Student: The target is VapC, a bacterial ribonuclease. Its sequence is MRYLLDTNIVSFHIRRSSAALQRRLRRVRAGSVALSVVTEMELRYGLARDPALRIAPLVEAFLAGITILPLDSDVARAYARARAQLEAKGTPIGPLDLMIGAHALAVGATLVTSDMREFRRIQGLRVVDWTGLSGPAHRT

The starting binder is an antibody Fv, with its heavy chain (HC) and light chain (LC) each numbered sequentially: VH: QVQLVQSGAEVKKPGASVKVSCKASGYTITISFISWVRQAPGQGLEWMGWIMTYFALRNYAQKLQGRVTMTTDTSTSTAYMELRSLRSDDTAVYYCARDRPNKYNYIDLWGRGTLVTVSS VL: DIQMTQSPSSVSASVGDRVTITCRASQGISYKLAWYQQKPGKAPKLLIYAASSLASGVPSRFSGSGSGTDFTLTISSLQPEDFATYYCQQARNSSFTFGGGTKVEIK

A model of the two together, with the target as the first chain:
């Protein structure tokens, strides 16, 4: 397992709004990409909020095919450490995003996100933007 | 009528590659999960992997990692399975199958099978 | 990987007999188990999905039960067309594994 996709990346992919993302996903090793169950929770909330959503069958098909990782005590430990460090620096991150970032830390995966600035605050987390929206000029 | 039509039998030598085709008719292959399953003579079923091209999703059996590639051609509604570096124990009937993309993931439609014989 | 242990490997039975086939997963798979029937020279056919749900067109003499690690396929009254090989399959986490098969033969 090498990559974890955040919720916004999944939304770009389902809506097919990034050709760069599609090209990269075609090249990665089979079985190397997963989601946090937190991302599944957010996607399923979107389905529950709008039962007539036209893309609902596509969301279900995507979730059926992709590996979804459960939360466990290793994620809880990574979350607690990352939260304490961010609060000590006065740079908090939204709680769902922090869970996703901590999940990537705990499993040793690179997080794929379009929000490079937020996730780079999490110490030790490898992040990449396969959409190109964050721009290459920003380094941490 | 919904069906999966597979390419004909093949005979190969060790070290060669084989590419089996599976044409879908009566439904849209692009958003379908297509599984490949093989069965050696007198043996049980062995799952090889699946592909879902619309989202660029693939999963291969660990034992076949590095030797197998699954693709689709959406213009012809055809799925392909390529197995490289063939060995005699790759002799089998190769099935393509439609995997249902719901919460239970089961196979509800099978091709007739393609015999691939690997012999020196 | 999740291993599926299927037993017995074969059973000899007569028309009208009750036949029971078991399948054990090496890890919990909840209800994500399917059963298939295969006759010689033919592709497999779905019988049961989600451990206990009958596929369309499958006779009610077939039933599935179990959850977690232990699963059972039962044929309540064996018919001539039921002589075949039966396979279980787990579907947890997008990776499939088949059991070794159970051949049901005429006695």
């Amino acid at each position: 397992m090498r990559y974890l996709l955040d919720t916004n990346i999944v939304s770009f992919h389902i809506r097919r709004s990034s050709a760069a993302l599609q090209r990269r996903l075609r090249r990665v090793r089979a079985g190397s990409v997963a989601l946090s169950v937190v991302t599944e929770m957010e996607l399923r909330y979107g389905l529950a909020r709008d039962p007539a959503l036209r893309i609902a069958p596509l969301v279900e098909a995507f979730l059926a095919g992709i590996t979804i990782l459960p939360l466990d005590s290793d994620v809880a430990r990574a979350y607690a450490r990352a939260r304490a460090q961010l609060e000590a620096k006065g740079t908090p991150i939204g709680p769902l995003d922090l869970m996703i970032g901590a999940h990537a830390l705990a499993v040793g995966a690179t997080l794929v996100t379009s929000d490079m600035r937020e996730f780079r605050r999490i110490q030790g987390l490898r992040v990449v933007d396969w959409t190109g929206l964050s721009g290459p000029a920003h380094r941490t | 009528q919904v069906q999966l039509v597979q390419s004909g039998a093949e005979v190969k030598k060790p070290g060669a590659s084989v590419k089996v085709s599976c044409k879908a008719s009566g439904y849209t292959i692009t958003i379908s999960f297509i599984s490949w399953v093989r069965q050696a003579p007198g043996q049980g079923l062995e799952w090889m992997g699946w592909i879902m091209t619309y989202f660029a999703l693939r999963n291969y059996a660990q034992k076949l990692q590095g030797r197998v590639t699954m693709t689709t051609d959406t213009s012809t509604s055809t799925a392909y399975m390529e197995l490289r570096s063939l060995r005699s124990d790759d002799t089998a009937v190769y099935y393509c199958a439609r995997d249902r993309p719901n919460k239970y993931n089961y196979i509800d439609l099978w091709g007739r099978g393609t015999l691939v014989t690997v012999s020196s | 990987d999740i291993q599926m242990t299927q037993s017995p490997s074969s059973v000899s039975a007569s028309v009208g007999d009750r036949v029971t086939i078991t399948c054990r997963a090496s890890q919990g798979i909840s209800y994500k188990l399917a059963w298939y029937q295969q006759k010689p020279g033919k592709a497999p056919k779905l019988l049961i999905y989600a451990a206990s749900s009958l596929a369309s067109g499958v006779p009610s003499r077939f039933s599935g039960s179990g959850s977690g690690t232990d699963f059972t396929l039962t044929i309540s009254s064996l018919q001539p067309e039921d002589f075949a090989t039966y396979y279980c399959q787990q579907a947890r986490n997008s990776s499939f594994t088949f059991g070794g098969g159970t051949k049901v033969e005429i006695k």

Where is the site?

Tutor: It is mostly helical, spanning target His13 to Gly31 and Leu58 to Ile66. Both the structures and the binding outcomes drawn from them are computed, not measured.

Student: What does HC Phe55 to Tyr do?

Tutor: It is expected to hurt badly. This CDR-H2 phenylalanine nestles among target His13, Ile14, Leu58 and Phe62, with a backbone hydrogen bond to His13. The mutant has no reliable placement, perhaps because burying a hydroxyl among greasy side chains is costly.

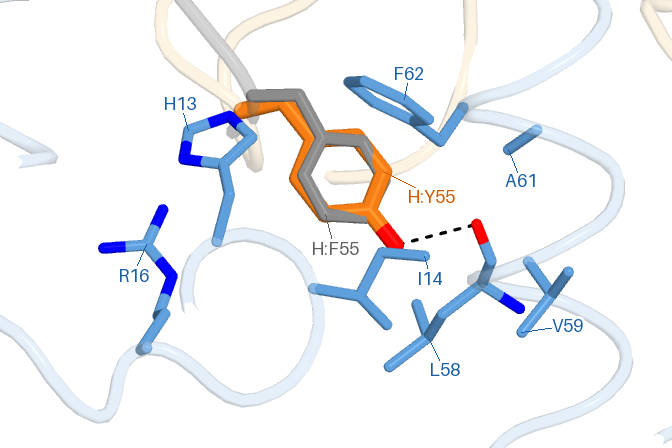
HC Phe55 (gray) to Tyr (orange), with target residues in blue, including His13, Ile14, Leu58 and Phe62. In every panel, a dashed line is a polar contact in that particular model; a bond that most other predictions lack is treated as absent in the text.

Student: And HC Arg58 to Ile?

Tutor: That is also expected to hurt greatly. The CDR-H2 arginine hydrogen-bonds to the backbone of target Leu25, Arg26 and Val28. An isoleucine side chain cannot do that, which may be why the mutant fails to dock convincingly.

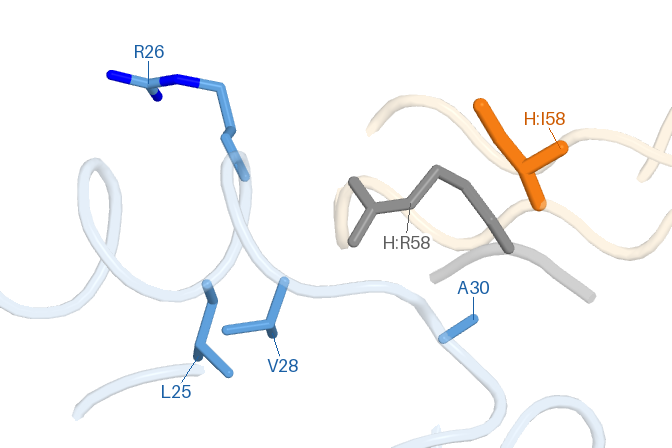
HC Arg58 to Ile, with target Leu25, Arg26, Val28 and Ala30.

Student: What about HC Pro101 to Gly, in CDR-H3?

Tutor: Expect it to hurt severely. Proline rests against target Ala61, whereas glycine leaves the binding position uncertain. Removing the ring may both sacrifice that contact and loosen the loop.

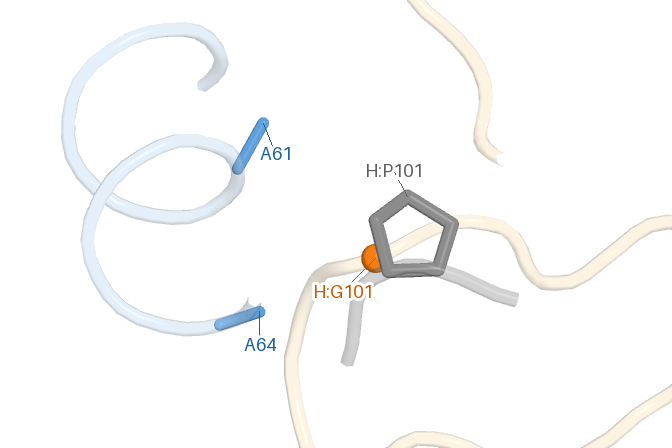
HC Pro101 to Gly, with target Ala61 and Ala64.

Student: And next door, HC Asn102 to Gly?

Tutor: This is expected to help, and the mutant becomes the current lead. Either residue only grazes target Ala64, so the contacts don't explain the gain.

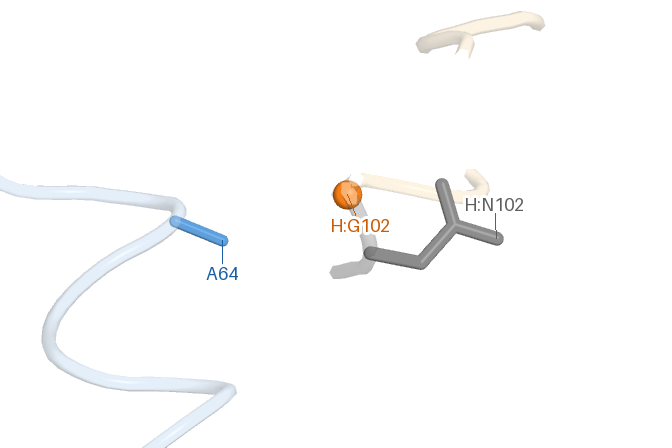
HC Asn102 to Gly, beside target Ala64.

Student: How does HC Ile34 to Met fare?

Tutor: It is expected to make little difference, so the current lead stays. Neither residue at this CDR-H1 position keeps in contact with the target.

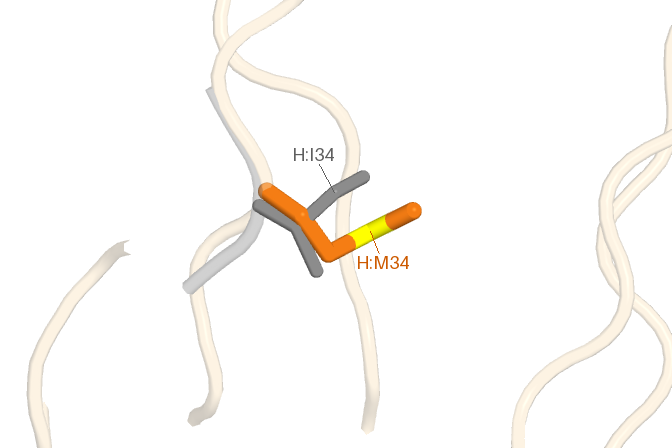
HC Ile34 to Met, with no target residue near enough to draw.

Student: Suppose HC Ile34 to Met comes with HC Met52 to Phe and LC Ala55 to Gln?

Tutor: Together they are expected to help, and all three enter the current lead. In CDR-H2, Phe52 presses against target Ala61, which methionine only brushed. HC Tyr54 gains a hydrogen bond to the target Ile14 backbone, HC Phe33 reaches target Ala64, and HC Phe55 meets target Ala61, though HC Leu57 leaves target Gly65. The other two substituted positions have no lasting target contact. The new ring may improve the fit, but no mutant isolates it.

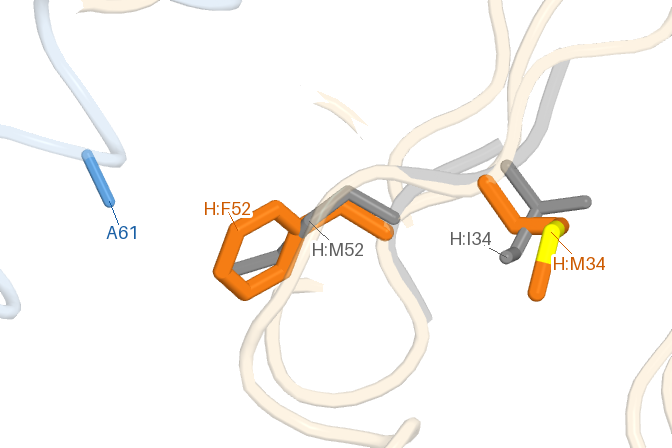
HC Met52 to Phe and HC Ile34 to Met, with target Ala61.

Student: What happens with HC Arg58 to Pro?

Tutor: It is expected to hurt a great deal. In the current lead, arginine only skims target Ala30 and Gly31, so those contacts hardly explain why the mutant finds no dependable fit. Proline lacks a backbone NH and might distort this stretch of CDR-H2.

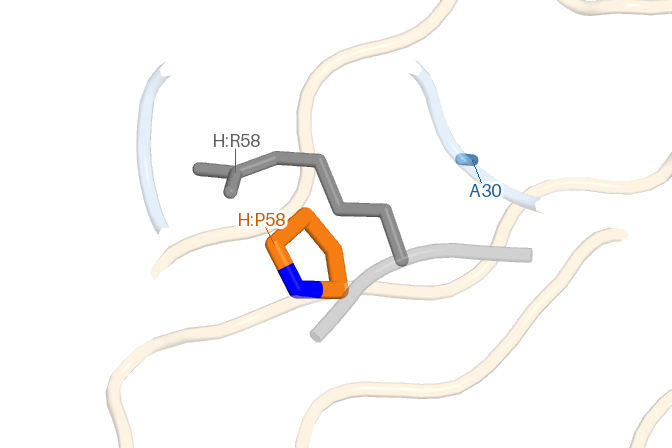
HC Arg58 to Pro, near target Ala30.

Student: And HC Ala56 to Leu?

Tutor: That substitution is expected to hurt. The CDR-H2 alanine touches target Arg26, while leucine also reaches His13, Gln22 and Leu25, and HC Leu57 picks up target Ile66. The added contact may reflect crowding in a space suited to a methyl group.

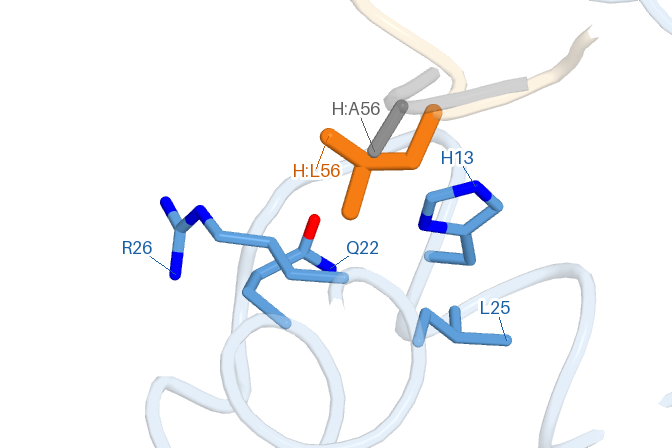
HC Ala56 to Leu, among target His13, Gln22, Leu25 and Arg26.

Student: Back in CDR-H3, what about HC Tyr104 to Arg?

Tutor: Expect it to hurt sharply. Tyrosine lies against target Glu60, Ala61 and Ala64, and with arginine no trustworthy complex emerges. Despite the nearby glutamate, a charged group probably suits those alanines poorly.

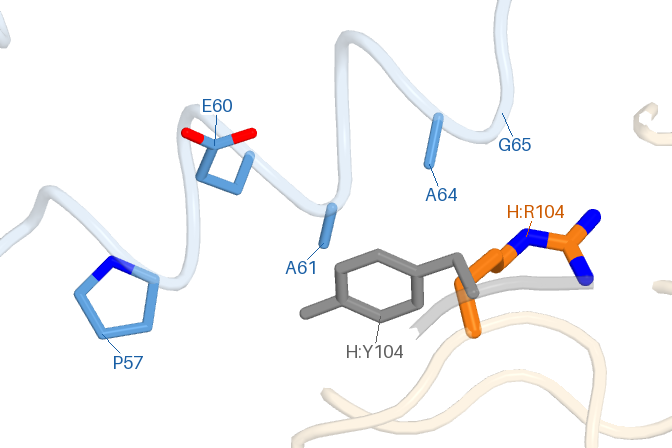
HC Tyr104 to Arg, with target Pro57, Glu60, Ala61, Ala64 and Gly65.

Student: And the opposite charge, HC Tyr104 to Asp?

Tutor: This too is expected to hurt badly, leaving the docking unresolved. Aspartate gives up the ring's contacts and may be repelled by target Glu60.

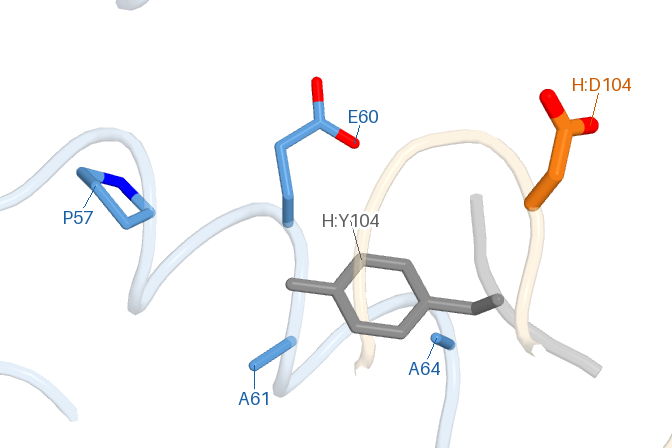
HC Tyr104 to Asp, with target Pro57, Glu60, Ala61 and Ala64.

Student: What does HC Phe55 to Leu do?

Tutor: It is expected to help, and it joins the current lead. Leucine keeps the backbone hydrogen bond to target His13 and the contacts with Ala61 and Phe62, but no longer leans on His13, Ile14 or Leu58. Meanwhile HC Phe52 reaches target Leu58, and HC Leu57 regains target Gly65. A smaller hydrophobic residue may let its neighbors settle closer.

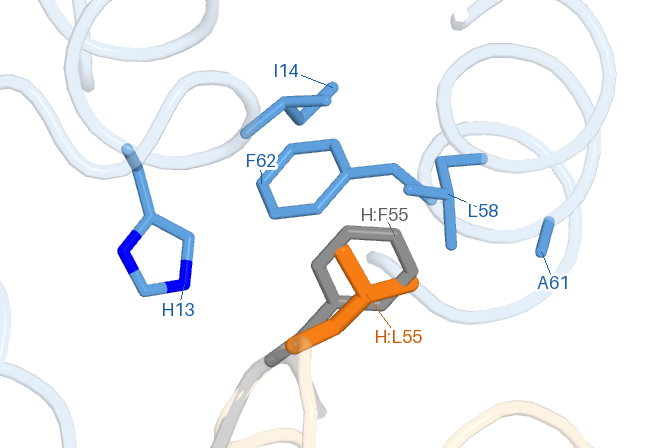
HC Phe55 to Leu, with target His13, Ile14, Leu58, Ala61 and Phe62.

Student: And from there, HC Leu55 to Arg?

Tutor: That is expected to hurt severely. Leucine sits against target Ala61 and Phe62, while arginine yields no credible arrangement. As with tyrosine, this patch seems to resist polar groups.

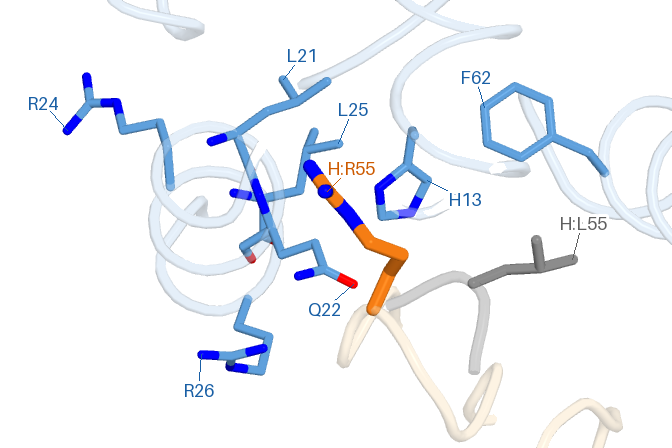
HC Leu55 to Arg, overlaid on the earlier design's pose, with target residues including His13, Leu25, Arg26 and Phe62.

Student: How about HC Phe33 to Met, in CDR-H1?

Tutor: Expect that to hurt greatly. The ring covers target Ala61, Ala64 and Gly65, and the mutant cannot be placed with confidence. Such small residues leave a shallow helix face, which probably suits a flat ring better than a flexible chain.

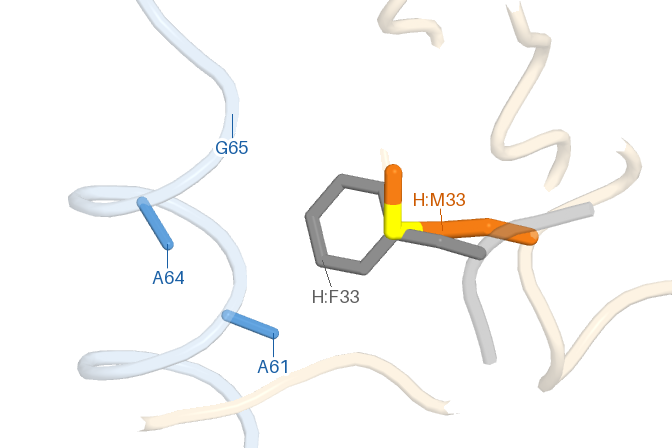
HC Phe33 to Met, with target Ala61, Ala64 and Gly65.

Student: What about HC Tyr54 to Arg?

Tutor: It is expected to hurt a lot. Arginine still contacts target Arg16 and Leu58, but the hydrogen bonds to Ile14 and Arg16 disappear, and its positive charge sits close to that of Arg16. The binder shifts, plausibly through repulsion, separating HC Phe52 from target Leu58 and HC Tyr104 from target Glu60.

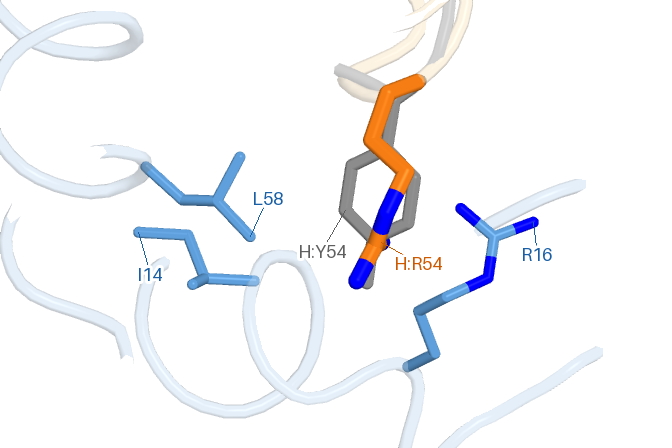
HC Tyr54 to Arg, with target Ile14, Arg16 and Leu58.

Student: And HC Trp50 to Ser together with HC Tyr104 to Asn?

Tutor: The pair is expected to help, and both are kept. In CDR-H2, serine gives up tryptophan's contact with target Gly65, while HC Asn59 gains a hydrogen bond to that glycine's backbone. HC Asn104 stays against target Ala61 and Ala64, but loses tyrosine's contact with Glu60 and its hydrogen bond to the Pro57 backbone. Less bulk without added charge may allow a closer approach, though neither substitution can be credited alone.

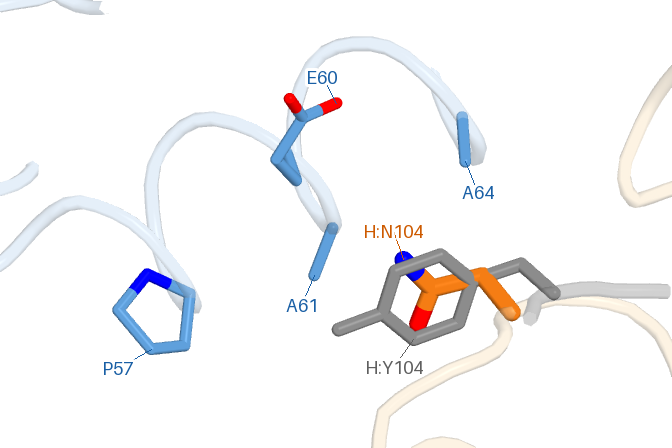
HC Tyr104 to Asn, with target Pro57, Glu60, Ala61 and Ala64.

Student: Which design is best overall?

Tutor: That last mutant, which has a confidently modelled interface and is predicted to bind far better than the start. It carries HC Met34, Ser50, Phe52, Leu55, Gly102 and Asn104, plus LC Gln55. Its sequence is VH: QVQLVQSGAEVKKPGASVKVSCKASGYTITISFMSWVRQAPGQGLEWMGSIFTYLALRNYAQKLQGRVTMTTDTSTSTAYMELRSLRSDDTAVYYCARDRPGKNNYIDLWGRGTLVTVSS VL: DIQMTQSPSSVSASVGDRVTITCRASQGISYKLAWYQQKPGKAPKLLIYAASSLQSGVPSRFSGSGSGTDFTLTISSLQPEDFATYYCQQARNSSFTFGGGTKVEIK

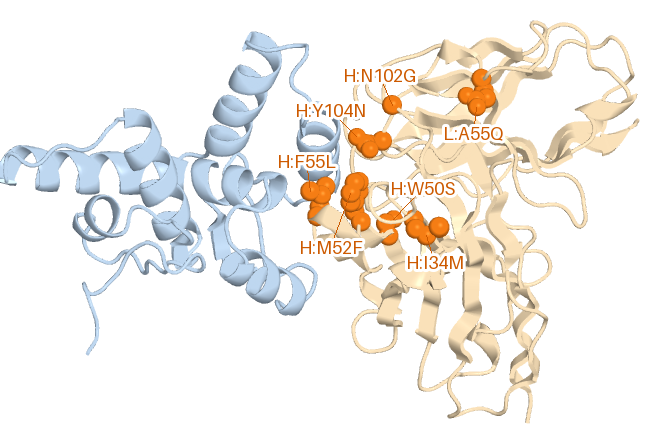
The final complex, with the target pale blue, the binder pale orange and side chains that differ from the start as orange spheres.

Student: So what does this target want from a binder?

Tutor: The predictions favor an interface carried mainly by CDR-H2, with nonpolar cover for target Leu58, Ala61, Phe62 and Gly65. HC Phe33, Phe52, Leu55 and Leu57 supply it, with a ring preferred over methionine at HC 33 and leucine over phenylalanine at HC 55. Around that patch, HC Tyr54, Arg58 and Asn59 hydrogen-bond to the target's backbone, and HC 56 is better kept small. In CDR-H3, they favor HC Pro101, Gly102 and an uncharged residue at 104.

They disfavor tyrosine or arginine at HC 55, extra bulk at HC 56, positive charge at HC 54 beside target Arg16, either charge at HC 104, and isoleucine or proline in place of HC Arg58.